# Mutating a minibinder against profilin

The target was profilin from Anura.

Target sequence: MSGWNGYVDSLTCDKVQEACICGYKGTPSVWACTAGGTFNNITASEISALVSDNREKLFVNGLTLAGMRCSVLRDEFAVADNQVMDLRTKNPNGPTFNISICKTEQALVIVMGKAEVHGGCLNKKVFDMGKYLRCSGY

Starting binder sequence: HLSPEERAQAERLRRFLRGFRPYLKDQGHSLEEAMRIFERMRADFAGNPAFLRVWLEQYRKLIEEFRQ

Every structure and every change in binding described here was predicted by computation, not measured.

## Round 1: F16L

F16, in the binder's first helix, lay against target residues W4, Y7, L133, S136 and Y138. F16L likely made the design a much tighter binder than the starting sequence, and this variant became the parent sequence.

Leucine kept target W4, Y7 and Y138, gave up L133 and S136, and reached Y132, adding a backbone hydrogen bond there. Binder F45 also met target G3. A smaller hydrophobic side chain may have let the helix settle more snugly into this aromatic patch.

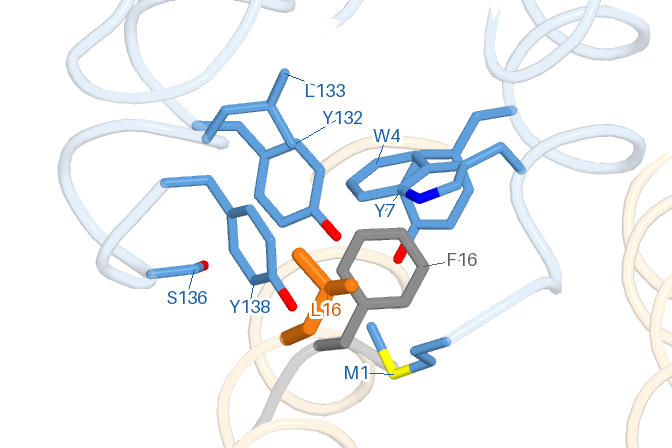
F16L near target W4, Y7, Y132 and Y138, with the old side chain gray, the new one orange and target residues blue. Only one of the repeated predictions is pictured each time, with dashes for its possible hydrogen bonds; some don't hold up in repeat predictions, and the text doesn't count them.

## Round 2: D44P

D44, in the binder's second helix, touched target S2 and G3 and hydrogen-bonded to the G3 backbone. D44P was predicted to destabilize the complex, so the parent sequence stood.

Proline only grazed the target's first three residues, while binder R40 lost its packing against target N5 and G6, and binder F45 left target G3. Proline lacks both a polar side chain and an amide hydrogen, so it probably disturbed the helix as well as removing the hydrogen bond.

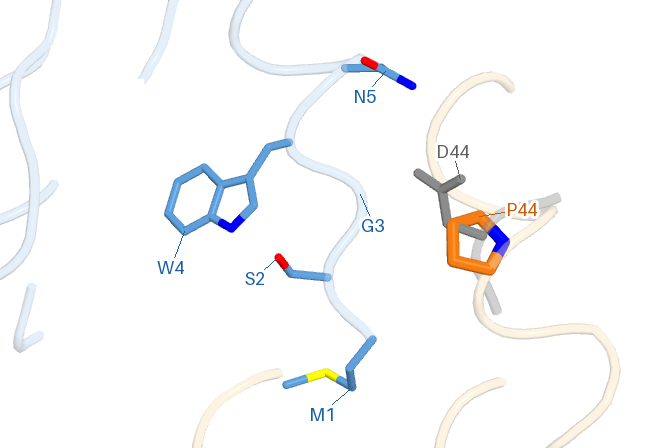
D44P beside target M1, S2 and G3.

## Round 3: G19M

G19, in the binder's first helix, made only glancing contact with target Y132 and S136. Judged against the parent sequence, G19M conferred greatly diminished predicted binding and was discarded.

Methionine rested on target Y132 and C135, and binder R12 reached target Y138. The added contacts did not explain the loss, although glycine may have allowed a close approach that a long side chain hindered.

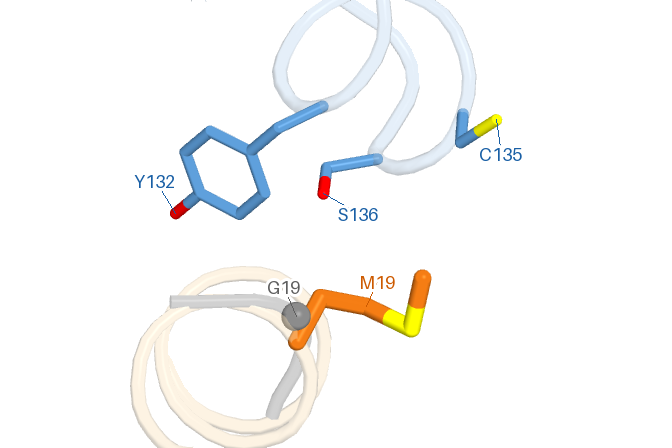
G19M facing target Y132, C135 and S136.

## Round 4: Y23F

Y23, in the binder's first helix, sat against target D128, M129 and Y132. The Y23F change seemed to help predicted binding, and it joined F16L in the parent sequence.

Phenylalanine kept the same partners. Binder D44 gained target N5 but lost its hydrogen bond to G3, while binder F20 and M41 drew away from target S10 and G6, respectively. The ring apparently did the useful work, and removing its hydroxyl may have lowered the cost of burying it.

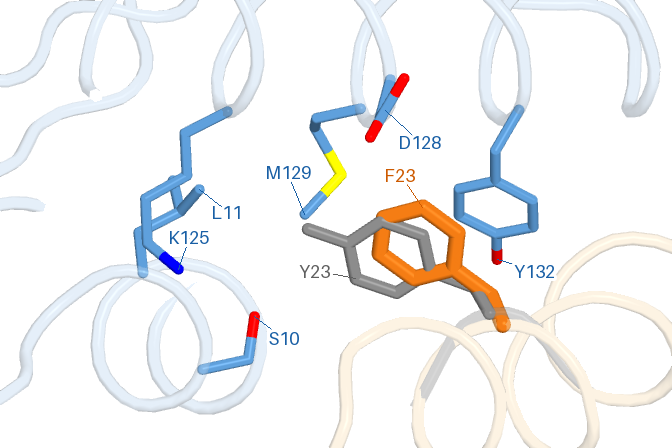
Y23F with target D128, M129 and Y132.

## Round 5: F20L

F20, in the binder's first helix, contacted target Y7 and Y132. F20L likely made the binder much looser than the parent sequence and was dropped.

Leucine touched target G6 and Y7, with a backbone hydrogen bond to Y7, but missed Y132. Binder L16 also lost Y132, and binder R12 and R15 rearranged their hydrogen bonds. The broad phenyl ring was probably needed to span the two target tyrosines.

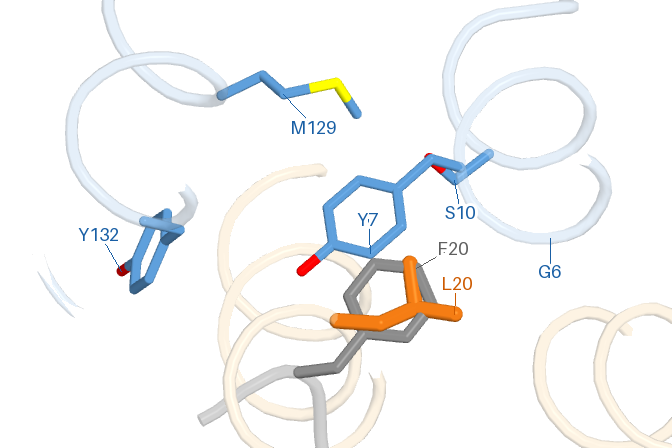
F20L among target G6, Y7 and Y132.

## Round 6: R40K

R40, in the binder's second helix, lay along target N5, G6 and D9 and formed a salt bridge with D9. In the model, R40K destabilized the complex, so arginine stayed.

Lysine preserved those contacts, including the salt bridge. Elsewhere, binder R15 let go of target C135 and S136, and binder D44 traded packing on target N5 for a hydrogen bond to G3. Charge alone seemed insufficient, perhaps because arginine's flat guanidinium group held the helix in a better position.

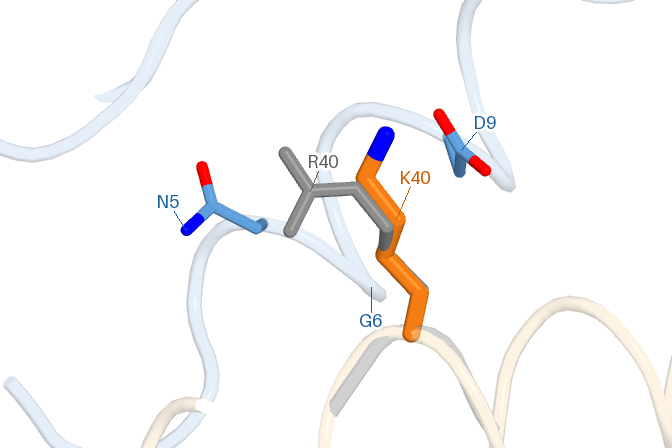
R40K alongside target N5, G6 and D9.

## Round 7: L16I

Binder L16 now nestled against target Y7, Y132 and Y138, with a backbone hydrogen bond to Y132. Compared with the parent sequence, L16I conferred sharply reduced predicted binding and was rejected.

The variant could not be placed reliably on the target, so no new contacts could be read. Isoleucine matches leucine in size but branches next to the backbone, which may have spoiled the fit and suited the first helix less well.

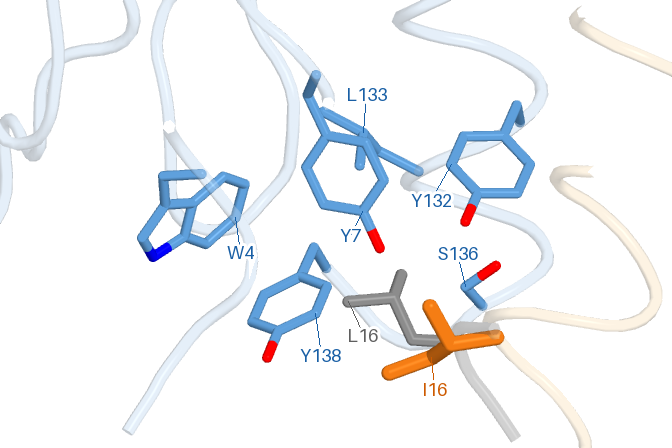
L16I with target W4, Y7, Y132 and Y138.

## Round 8: F20I

The ring of binder F20 bridged target Y7 and Y132. The F20I change appeared to hurt modelled binding, and phenylalanine was retained.

Isoleucine touched target Y7 and S10 and made a backbone hydrogen bond to Y7, but, like leucine, fell short of Y132. Binder L16 lost its hydrogen bond to Y132 too, and new backbone bonds elsewhere did not compensate. Both substitutions suggested that this site preferred an aromatic ring to an aliphatic group.

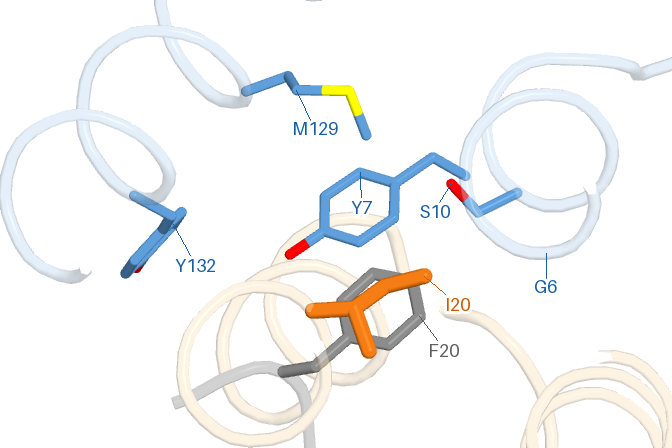
F20I near target Y7, S10 and Y132.

## Round 9: I37E

I37, in the binder's second helix, covered target G6 and S10. I37E likely produced a far looser binder, leaving the parent sequence in place.

No dependable binding arrangement emerged. Glycine and serine leave a shallow surface on the target helix that a hydrophobic side chain can cover. Glutamate would probably have buried a charge there, close to the like-charged target D9.

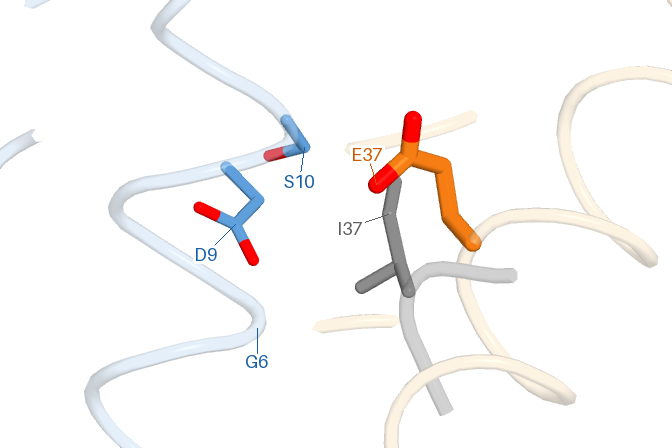
I37E with target G6, D9 and S10.

## Round 10: Q27N

Q27, late in the binder's first helix, hydrogen-bonded to target D128. Q27N was computed to destabilize the complex severely and was not kept.

Asparagine scarcely reached D128, and new contacts from binder F20, M41 and D44 did not offset the loss. Asparagine carries the same amide on a chain one carbon shorter, so the hydrogen bond probably depended on glutamine's length.

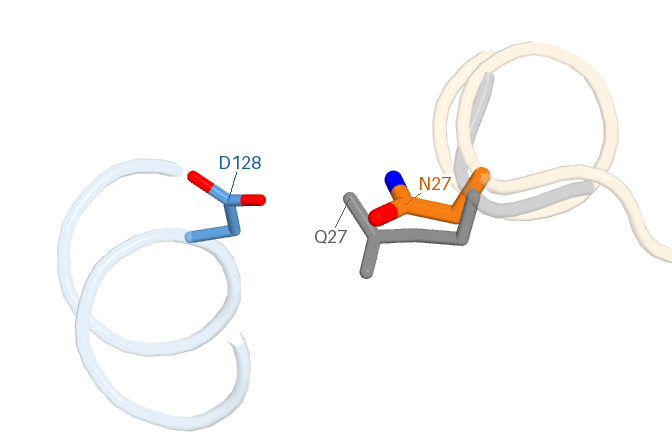
Q27N opposite target D128.

## Round 11: F51D

F51, in the binder's third helix, had no consistent contact with the target. Relative to the parent sequence, F51D conferred much weaker predicted binding and was set aside.

The model found no convincing placement for this variant. No direct contact accounted for that, but phenylalanine may have supported the binder's own core, where a charged aspartate could have unsettled the helices that face the target.

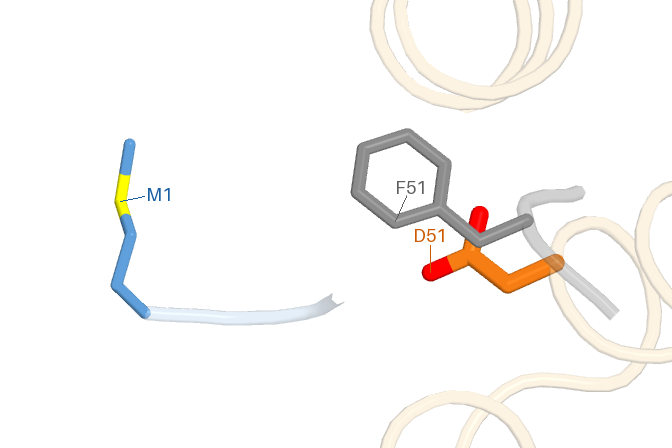
F51D shown with target M1.

## Round 12: G19E

Binder G19 only brushed target Y132 in the parent sequence. The G19E change seemed to hurt predicted binding badly, so glycine remained.

Glutamate leaned on target Y132, but binder R15 lost target C135 and S136, and binder D44 lost its packing on target N5. With both a hydrophobic and a charged replacement faring poorly, limited room was a likelier explanation than charge.

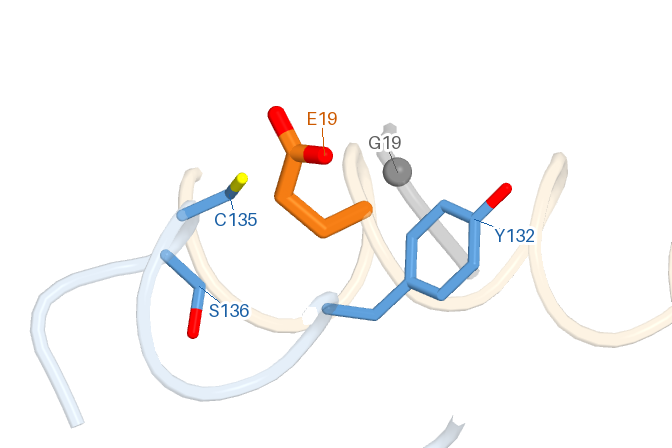
G19E beside target Y132, C135 and S136.

## Round 13: F23I

Binder F23 rested on target D128, M129 and Y132. F23I likely made the design a much looser binder than the parent sequence and was abandoned.

The position of the variant on the target was too uncertain to interpret. Both tyrosine and phenylalanine had covered this stretch of target helix, suggesting that a short, branched side chain could not replace the reach and flat face of a ring.

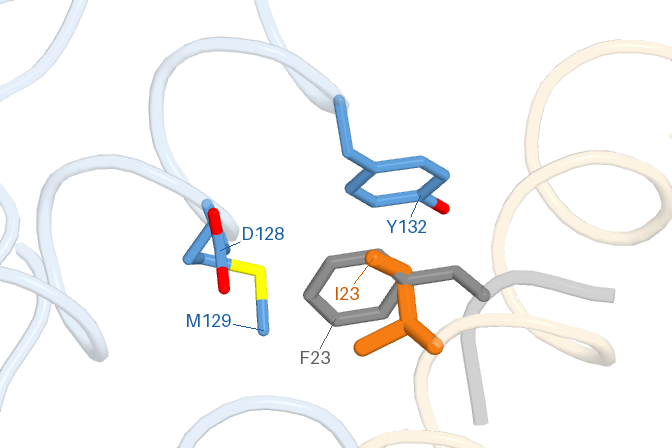
F23I with target D128, M129 and Y132.

## Round 14: R15L

R15, in the binder's first helix, hydrogen-bonded to the backbone of target C135 and touched S136. The predicted outcome of R15L was a less stable complex, and arginine was kept.

Leucine hardly met target S136, although binder D44 gained hydrogen bonds to target S2 and G3. Backbone carbonyls are exposed at the end of a helix, and leucine's inability to donate a side-chain hydrogen bond there plausibly explained the decline.

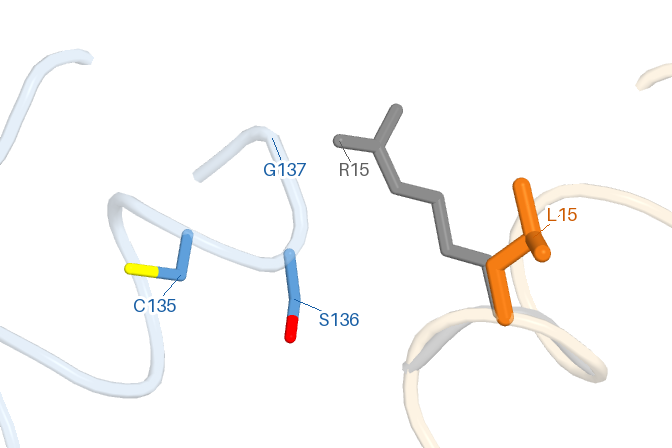
R15L near target C135, S136 and G137.

## Round 15: L16K

Binder L16 sat among target Y7, Y132 and Y138 and made a backbone hydrogen bond to Y132. Judged against the parent sequence, L16K conferred far poorer computed binding and was not carried forward.

Lysine kept the hydrogen bond and touched target W4, Y7 and Y138, but no longer packed against Y132. The contacts looked broadly similar, so the penalty probably came from taking a charged group out of water and into a largely hydrophobic patch.

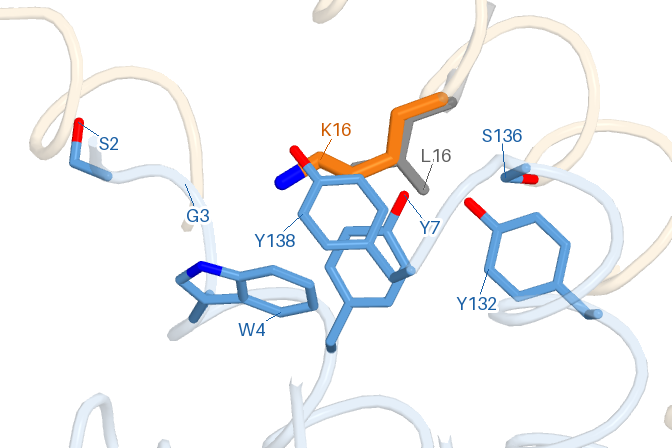
L16K amid target W4, Y7, Y132 and Y138.

## Round 16: F45T

F45, in the binder's second helix, lay over target S2 and G3. The F45T change appeared to do great harm to predicted binding, and the parent sequence was unchanged.

No trustworthy model of the complex resulted. Small, polar threonine may have failed to cover the target's N-terminal segment, or it may have weakened the packing within the binder itself.

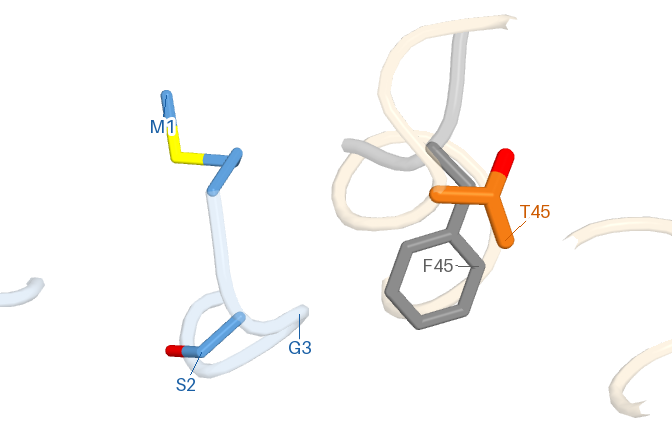
F45T, with the variant laid onto the earlier design's pose, beside target M1, S2 and G3.

## Round 17: H29Y

H29, in the loop after the binder's first helix, touched target S10. H29Y likely made the binder far looser than the parent sequence, so histidine stayed.

Tyrosine still touched target S10 and added a hydrogen bond to its backbone, while binder M41 and D44 also gained contacts. These gains left the result unexplained, though the larger ring may have strained the loop.

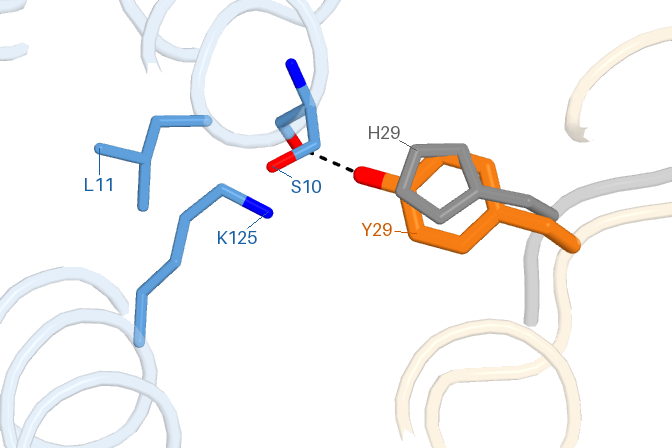
H29Y near target S10, L11 and K125.

## The final design

The best design carried F16L/Y23F. It was predicted to bind far better than the starting sequence, and its interface was modelled with confidence.

Final binder sequence: HLSPEERAQAERLRRLLRGFRPFLKDQGHSLEEAMRIFERMRADFAGNPAFLRVWLEQYRKLIEEFRQ

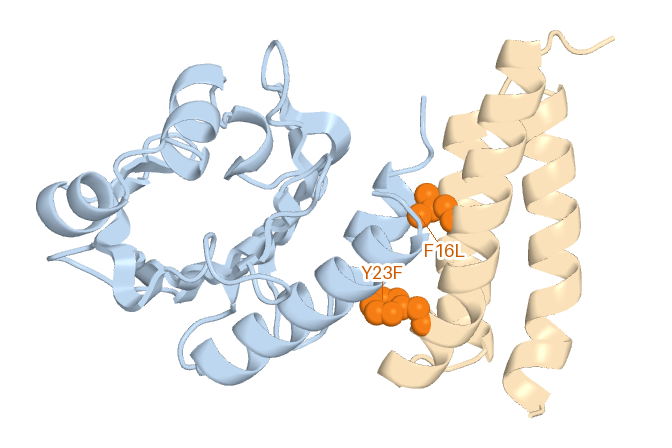
The whole final complex, with the target pale blue, the binder pale orange and the side chains changed by F16L/Y23F as orange spheres.

## What this target wants from a binder

The predictions favored a hydrophobic stripe along the binder's first helix, converging on target Y132. Position 16 did best with leucine against target Y7, Y132 and Y138, well ahead of phenylalanine, isoleucine or lysine. Positions 20 and 23 did best with phenylalanine, the first spanning target Y7 and Y132 and the second covering D128, M129 and Y132. At neighboring position 19, glycine far outperformed both long side chains tried.

Around that stripe, the models preferred long polar side chains: binder R15 to the backbone of target C135, binder Q27 to target D128, and binder R40 to target D9. Along the target's N-terminal region, they favored the binder's hydrophobic I37 and F45, its hydrogen-bonding D44, and histidine over tyrosine at position 29.

The predictions argued against charges at hydrophobic binder positions, including F51 outside the interface, and against proline in the second helix, aliphatic replacements for the central rings, and shortened polar side chains. Additional contacts were often no sign of better predicted binding, and both gains came from trimming a side chain while keeping it hydrophobic.